Scientist: The target is an Immunity protein 30 domain-containing protein from Lactococcus hodotermopsidis, possibly just one domain of it: MVSNMGKLLEEIKHSLENERDFNKTVNILKPLDEEVLREALICLAIDSQNMNYYFLILQLIQENETWTHHLTASRLLSVSLVSFEGAENIALNHLRRAIELDNDNVELKL

The starting design is an 83-residue minibinder: SRRERLRAHMEFLLRVLERKLESIPPEERERVARKFAAALGKMLAQYLKSVERSGEGDLEEAIETAFEFAREFLRRVKEMLRR

Structure prediction before any mutation:
């Protein structure tokens, strides 16, 4: 039986990769708790190696810049999408920005 | 340090894998684990490239670190698949 996480992953992947509807996908992601969001994007990007998963979190940052979204972006690039040129440097930039926004919380998560 | 960041990324990858395996049927688990192992391989390759490009650090030591991490990753995955 597919779990709630499994159904969520299928919904996100279908919306982004099959329907190719970026805005719908952003709306699916917005209400998610950050840990769920992070896990979902990491899993899906590992599977497909599609940079659009990075662009999704970048859009969320654009709409609501939080330290947690920046940490999610950094880990997405460092774990799932590390083979893309420039990913490490961009990930470090996101980590630096997360620290600037809330140093105490970022240090706890490191 | 590069080693400490690599460790942190591997631990995060293992945590995500463990949660993913709990959410899928047993017959899918080896296939998904292989995808995560490939992701670790890419991380290790980038780690080695980073050491080589910087000219800083010992490349032979970095290679040994990569093998150490690969062995530990596989051991932890085997344990997860047995559960």
């Amino acid at each position: 039986m597919v779990s709630n996480m499994g159904k969520l992953l299928e919904e996100i992947k279908h919306s982004l990769e099959n329907e190719r509807d970026f805005n719908k996908t952003v709306n699916i992601l917005k209400p998610l708790d950050e840990e769920v969001l992070r896990e979902a994007l990491i899993c899906l990007a590992i599977d497909s190696q599609n940079m659009n998963y990075y662009f999704l979190i970048l859009q969320l940052i654009q709409e609501n810049e939080t330290w947690t979204h920046h940490l999610t972006a950094s880990r997405l690039l460092s774990v799932s999408l590390v083979s893309f040129e420039g990913a490490e440097n961009i990930a470090l930039n996101h980590l630096r920005r997360a620290i600037e926004l809330d140093n105490d919380n970022v240090e706890l998560k490191l | 340090s590069r080693r400490e960041r690599l460790r942190a990324h591997m631990e995060f990858l293992l945590r995500v894998l463990e949660r993913k395996l709990e959410s899928i049927p047993p017959e899918e688990r080896e296939r998904v684990a292989r995808k995560f192992a490939a992701a670790l391989g890419k991380m290790l390759a980038q780690y080695l490239k980073s050491v080589e490009r910087s000219g800083e650090g010992d490349l032979e030591e970095a290679i040994e670190t990569a093998f150490e991490f690969a062995r530990e990753f596989l051991r932890r995955v085997k344990e997860m698949l047995r559960r």

How does it sit on the target?

Colleague: It has no reliably predicted placement. All the structures and binding effects we discuss are inferred by computation, not observed.

Scientist: Say the first trial puts Lys20→Val into the binder's first helix. Gain, loss or no real change?

Colleague: A predicted loss. Valine replaces a long, charged side chain with a short, branched one, but neither version docks convincingly, so contacts can't explain it.

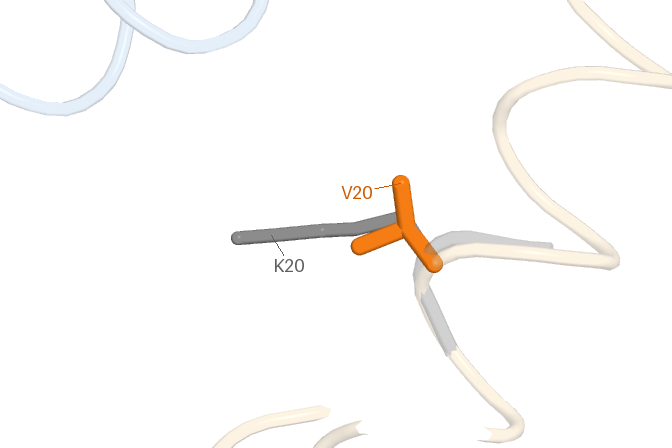
Lys20→Val, with the old binder overlaid on the new pose and no target residue near enough to draw; close-ups show old side chains gray, new ones orange and target residues blue. Dashes in these pictures mark polar contacts in a single prediction; some don't hold up in repeat predictions, and the text doesn't count them.

Scientist: Where does Leu13→Phe, in the same helix, land relative to the running best?

Colleague: Below it, as modelled. The side chain becomes larger and aromatic, and the placement stays uncertain, leaving no clear cause.

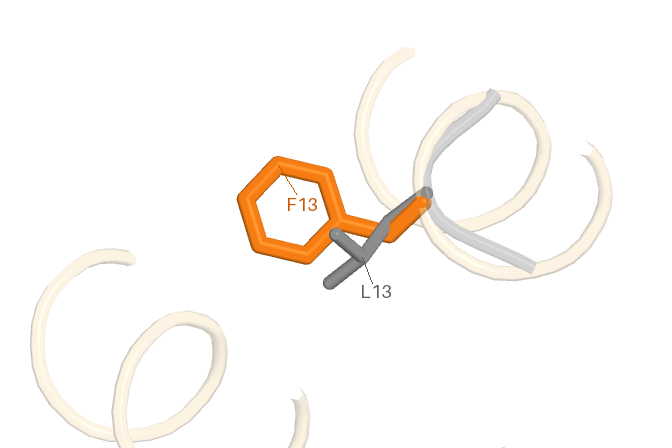
Leu13→Phe, with the old binder overlaid on the new pose and no target residue within drawing range.

Scientist: Following Lys20→Asp, how does the binder compare?

Colleague: It is predicted to bind worse. The swap shortens the side chain and reverses its charge, but there is no dependable interface to interpret.

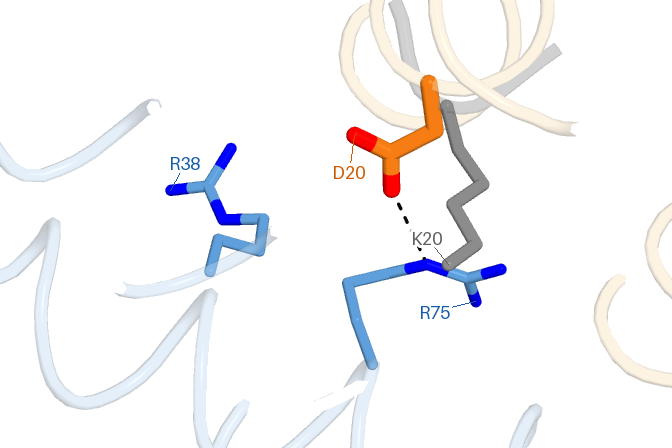
Lys20→Asp near target Arg38 and Arg75, with the old binder overlaid on the new pose.

Scientist: With Gln46→Asn in the second helix, does the binder hold on any differently?

Colleague: Yes, its computed hold weakens. Asparagine keeps the amide with less reach, though without a settled pose I can't say whether reach matters.

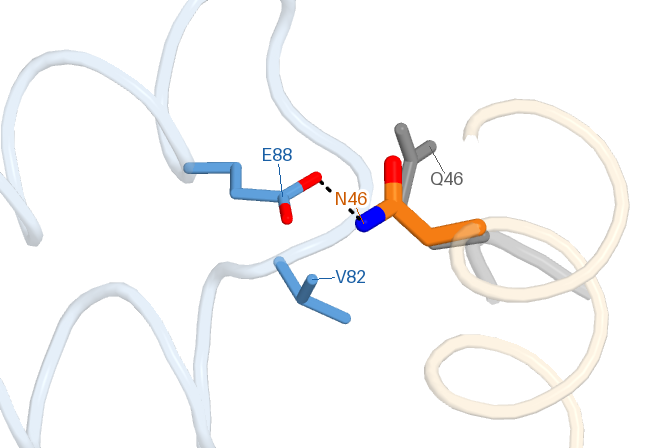
Gln46→Asn with target Val82 and Glu88.

Scientist: Say we combine Lys35→Arg and Ala39→Gly in that helix. Gain or loss?

Colleague: A loss in the predictions. Glycine tends to destabilize helices, but the docking remains unresolved and the swaps can't be separated. The starting design is still the running best.

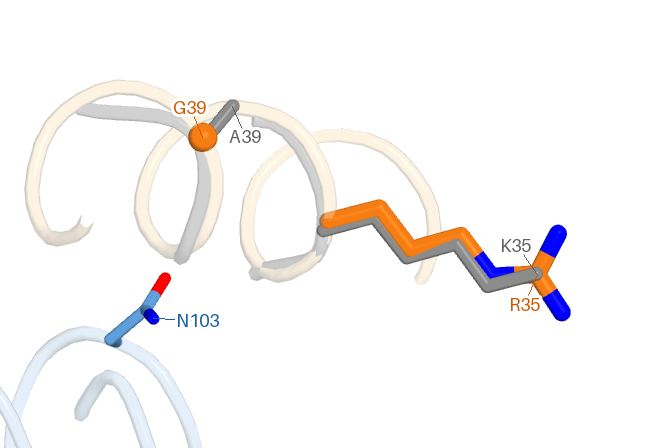
Lys35→Arg and Ala39→Gly with target Asn103, the old binder overlaid on the new pose.

Scientist: Where does His9→Asn, in the first helix, land?

Colleague: Far above the running best in predicted binding, so we keep it. The binder now takes a definite position, with Asn9 hydrogen-bonding to target Arg75 and resting against target Val79. A small, neutral amide may fit there more easily than an imidazole ring, although the histidine design offers no trustworthy contacts for comparison.

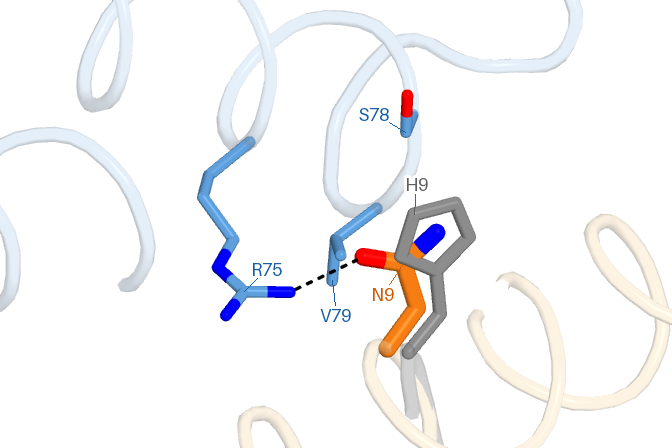
His9→Asn with target Arg75, Ser78 and Val79.

Scientist: Following Lys20→Glu with Ala39→Gly, how does it compare?

Colleague: It is expected to bind far worse, and the placement becomes uncertain again. Binder Lys20 had lain against target Cys43, and binder Ala39 against target Ile46. Glutamate shortens the first side chain and flips its charge, while glycine removes the second. Either could be responsible.

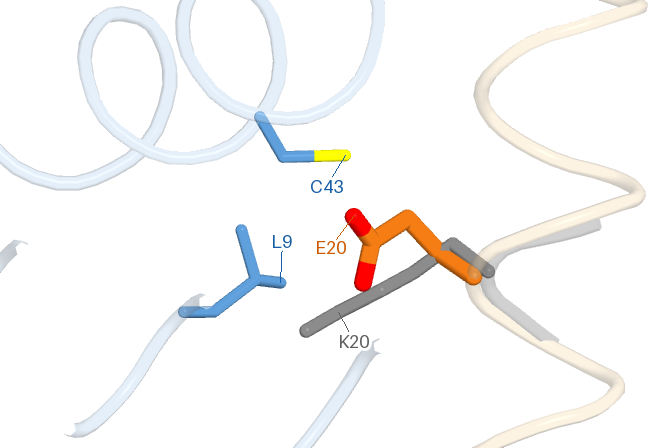
Lys20→Glu with target Leu9 and Cys43, the variant overlaid on the earlier design's pose.

Scientist: Do Lys35→Gln and Gln46→Glu together change its hold?

Colleague: Yes, the modelled hold drops sharply, with no reliable pose left. Binder Lys35 had a salt bridge to target Asp47, which neutral glutamine can't form. Binder Gln46 touched target Val82 and hydrogen-bonded to target Glu88, which a glutamate would tend to repel. Both swaps plausibly suit these acidic partners poorly.

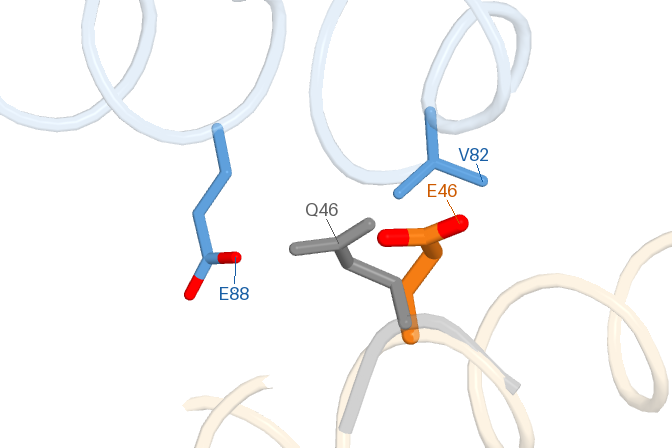
Gln46→Glu with target Val82 and Glu88.

Scientist: Say we introduce Ala39→Gln. Gain, loss or neither?

Colleague: A predicted gain, and it carries forward. Binder Gln39 keeps alanine's contact with target Ile46, reaches target Ser80, and hydrogen-bonds to the backbone of target Val79 and Ser80. The longer side chain probably helps by bringing an amide to backbone groups that a methyl can't satisfy. Binder Val16 also meets target Cys43, and binder Lys35 meets target Ile46.

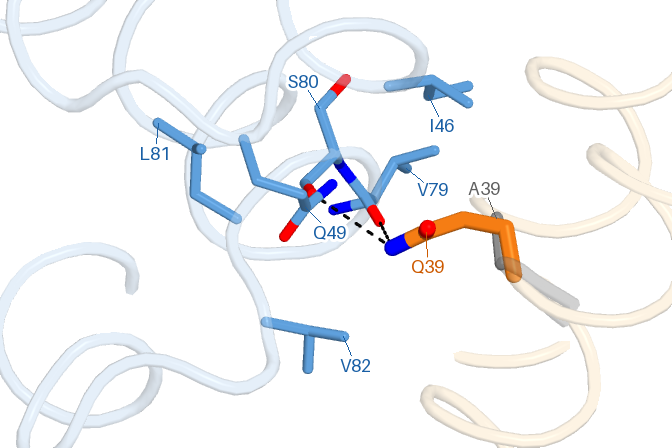
Ala39→Gln with target Ile46, Gln49, Val79, Ser80, Leu81 and Val82.

Scientist: Where does Lys20→Arg land?

Colleague: Above the running best, by prediction, and replaces it. Arginine retains the contact with target Cys43 and extends to target Leu9. Both side chains are positive, so the benefit may come from extra reach and surface. That is despite binder Val16 slipping off target Glu39 and Cys43, and binder Lys35 off target Ile46.

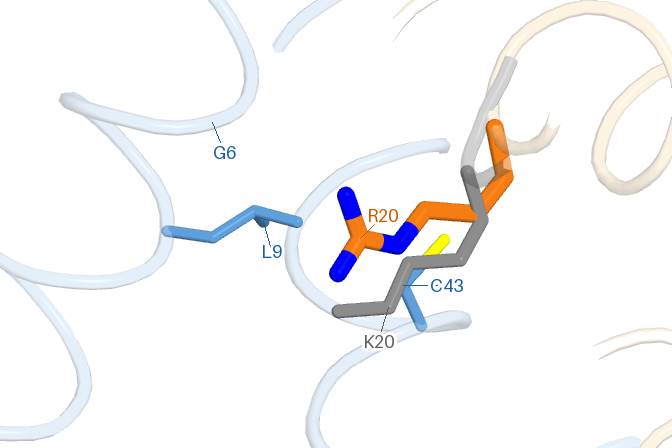
Lys20→Arg with target Gly6, Leu9 and Cys43.

Scientist: Following Glu4→Ile in the first helix and Ser50→Lys in the second, how does it compare?

Colleague: Predicted binding is comparable, so neither is kept. Binder Glu4 had no consistent partner, and isoleucine only grazes target Leu110. Binder Ser50 hydrogen-bonded to target Glu88, whereas lysine simply lies against it, and binder Gln46 loses its own bond to that glutamate. Opposite charges side by side don't guarantee a salt bridge.

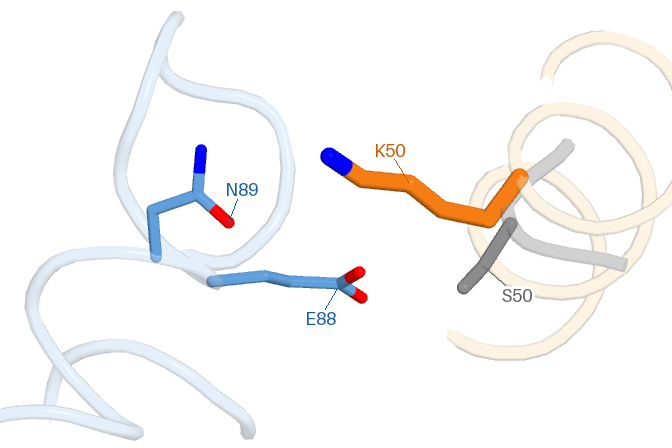
Ser50→Lys with target Glu88 and Asn89.

Scientist: With Phe12→Met and Ser50→Asn, does it hold on differently?

Colleague: Yes, it is computed to hold on better, and both swaps stay. In the first helix, Met12 keeps phenylalanine's contacts with target Arg38, Ile42 and Arg75 and adds Val79, perhaps because a flexible chain follows that surface better than a ring. Binder Asn50 preserves the hydrogen bond to target Glu88. I can't credit either swap alone.

Elsewhere, binder Arg15 and Val16 settle against target Glu39, and Val16 regains target Cys43. Binder Asn9 and Gln46 lose their hydrogen bonds to target Arg75 and Glu88, respectively, so those bonds seem dispensable here.

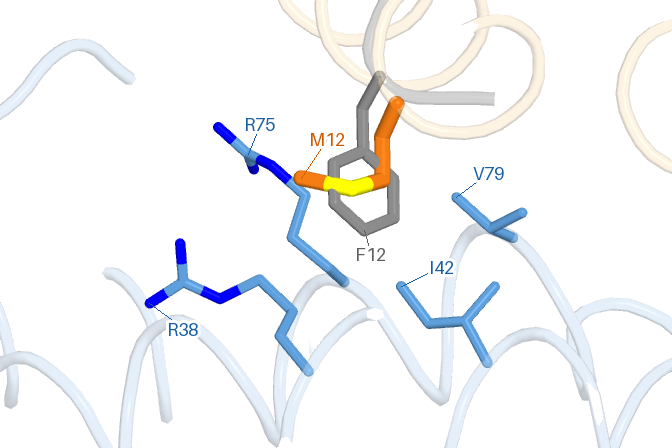
Phe12→Met with target Arg38, Ile42, Arg75 and Val79.

Scientist: Say we pair Arg20→Thr with Asn50→Met. Gain or loss?

Colleague: A large predicted loss, with no dependable docking. Threonine is probably too short to span target Leu9 and Cys43 as arginine did, and methionine can't replace asparagine's hydrogen bond to target Glu88. The trial doesn't tell us which matters more.

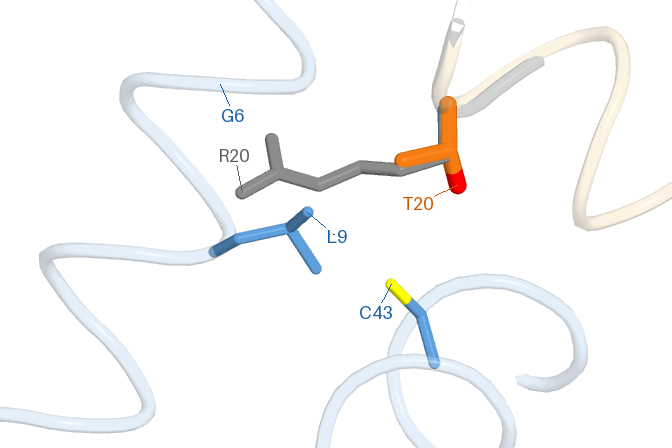
Arg20→Thr with target Gly6, Leu9 and Cys43, the variant overlaid on the earlier design's pose.

Scientist: Where does Val16→Thr, in the first helix, land?

Colleague: Far below the running best, as modelled. Valine nestled against target Glu39, Ile42 and Cys43, and threonine keeps only Ile42 and Cys43. Binder Met12 also loses target Val79, while binder Ser23 picks up target Met5. Valine and threonine are similar in shape, so the likely cost is putting a hydroxyl against a largely nonpolar patch.

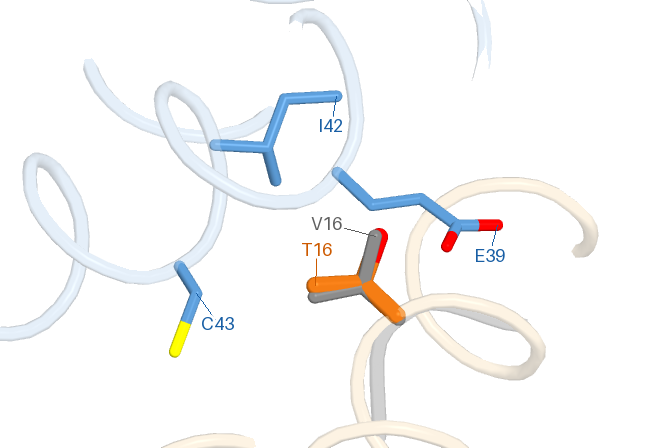
Val16→Thr with target Glu39, Ile42 and Cys43.

Scientist: Following Lys35→Met, how does the binder compare?

Colleague: It is predicted to bind worse. Methionine still leans on target Ile46 but gives up the salt bridge to target Asp47, and binder Arg15 loses its packing against target Glu39. This single swap suggests that lysine's charge contributes something its hydrocarbon stem can't.

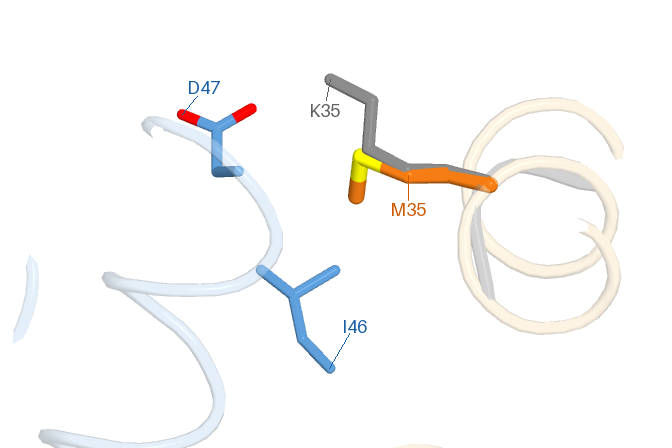
Lys35→Met with target Ile46 and Asp47.

Scientist: Does Met43→Ala, in the second helix, alter its hold?

Colleague: Yes, the expected hold is far weaker. Methionine pressed against target Val79, while alanine merely brushes target Val82. Binder Asn9 gains target Ser78, but binder Arg15 again stops packing against target Glu39. Trimming methionine probably leaves a gap in the hydrophobic interface.

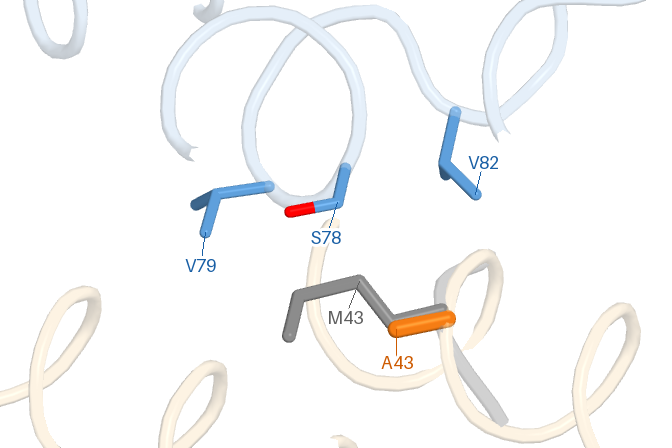
Met43→Ala with target Ser78, Val79 and Val82.

Scientist: Say we make Phe36→Ile and Lys42→Arg, both in the second helix. Gain, loss or no change?

Colleague: A computed loss. Binder Ile36 touches target Ile46 as phenylalanine did, but binder Lys35 no longer does. Binder Lys42 only skimmed target Gln49, Val82 and Ser83, and arginine skims just Val82 and Ser83. Losing the ring may loosen the packing, but these small shifts don't single out either swap.

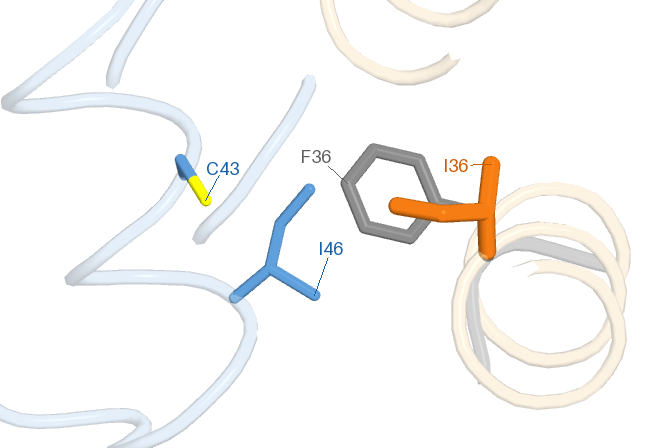
Phe36→Ile with target Cys43 and Ile46.

Scientist: Which design is best overall?

Colleague: The one carrying His9→Asn, Phe12→Met, Lys20→Arg, Ala39→Gln and Ser50→Asn. It is predicted to bind far better than the start, through a confidently modelled interface involving its first and second helices. Its sequence is: SRRERLRANMEMLLRVLERRLESIPPEERERVARKFAAQLGKMLAQYLKNVERSGEGDLEEAIETAFEFAREFLRRVKEMLRR

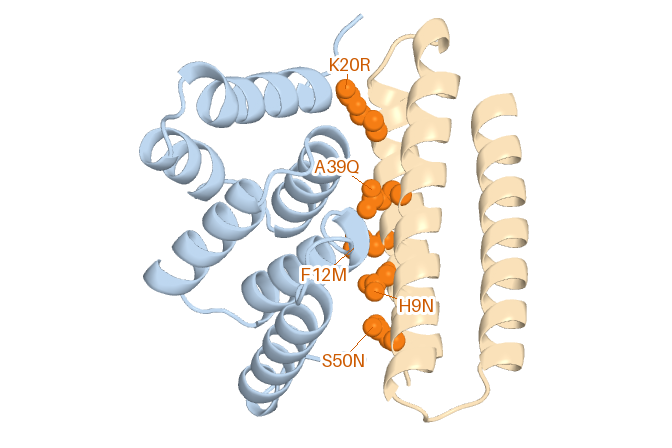
The whole final complex, with the target pale blue, the binder pale orange and side chains that differ from the start as orange spheres.

Scientist: So what does this target want from a binder?

Colleague: The predictions favor nonpolar packing across target Ile42, Cys43, Ile46 and Val79. Binder Val16 and Met43 have the clearest support, with Met12, Leu13 and Phe36 alongside. They also favor a small amide at binder position 9 beside target Val79, glutamine at binder position 39 to reach the backbone of target Val79 and Ser80, and arginine at binder position 20 to span target Leu9 and Cys43.

Around that core, they favor complementing the target's acids. Binder Lys35 pairs with target Asp47, and binder Asn50 hydrogen-bonds to target Glu88, near where binder Gln46 meets target Val82. Binder Arg15 and Arg19 form salt bridges with target Glu35, and Arg19 also with target Glu39, while binder Arg5 rests on target Leu92 and Leu110, though no trial changes those arginines.

On the binder, the predictions argue against histidine at 9, a hydroxyl at 16, removing the charge at 35 and trimming 43 to alanine. Short or acidic residues at 20, glycine at 39 and glutamate at 46 also look unfavorable, but that evidence comes from paired swaps or uncertain poses.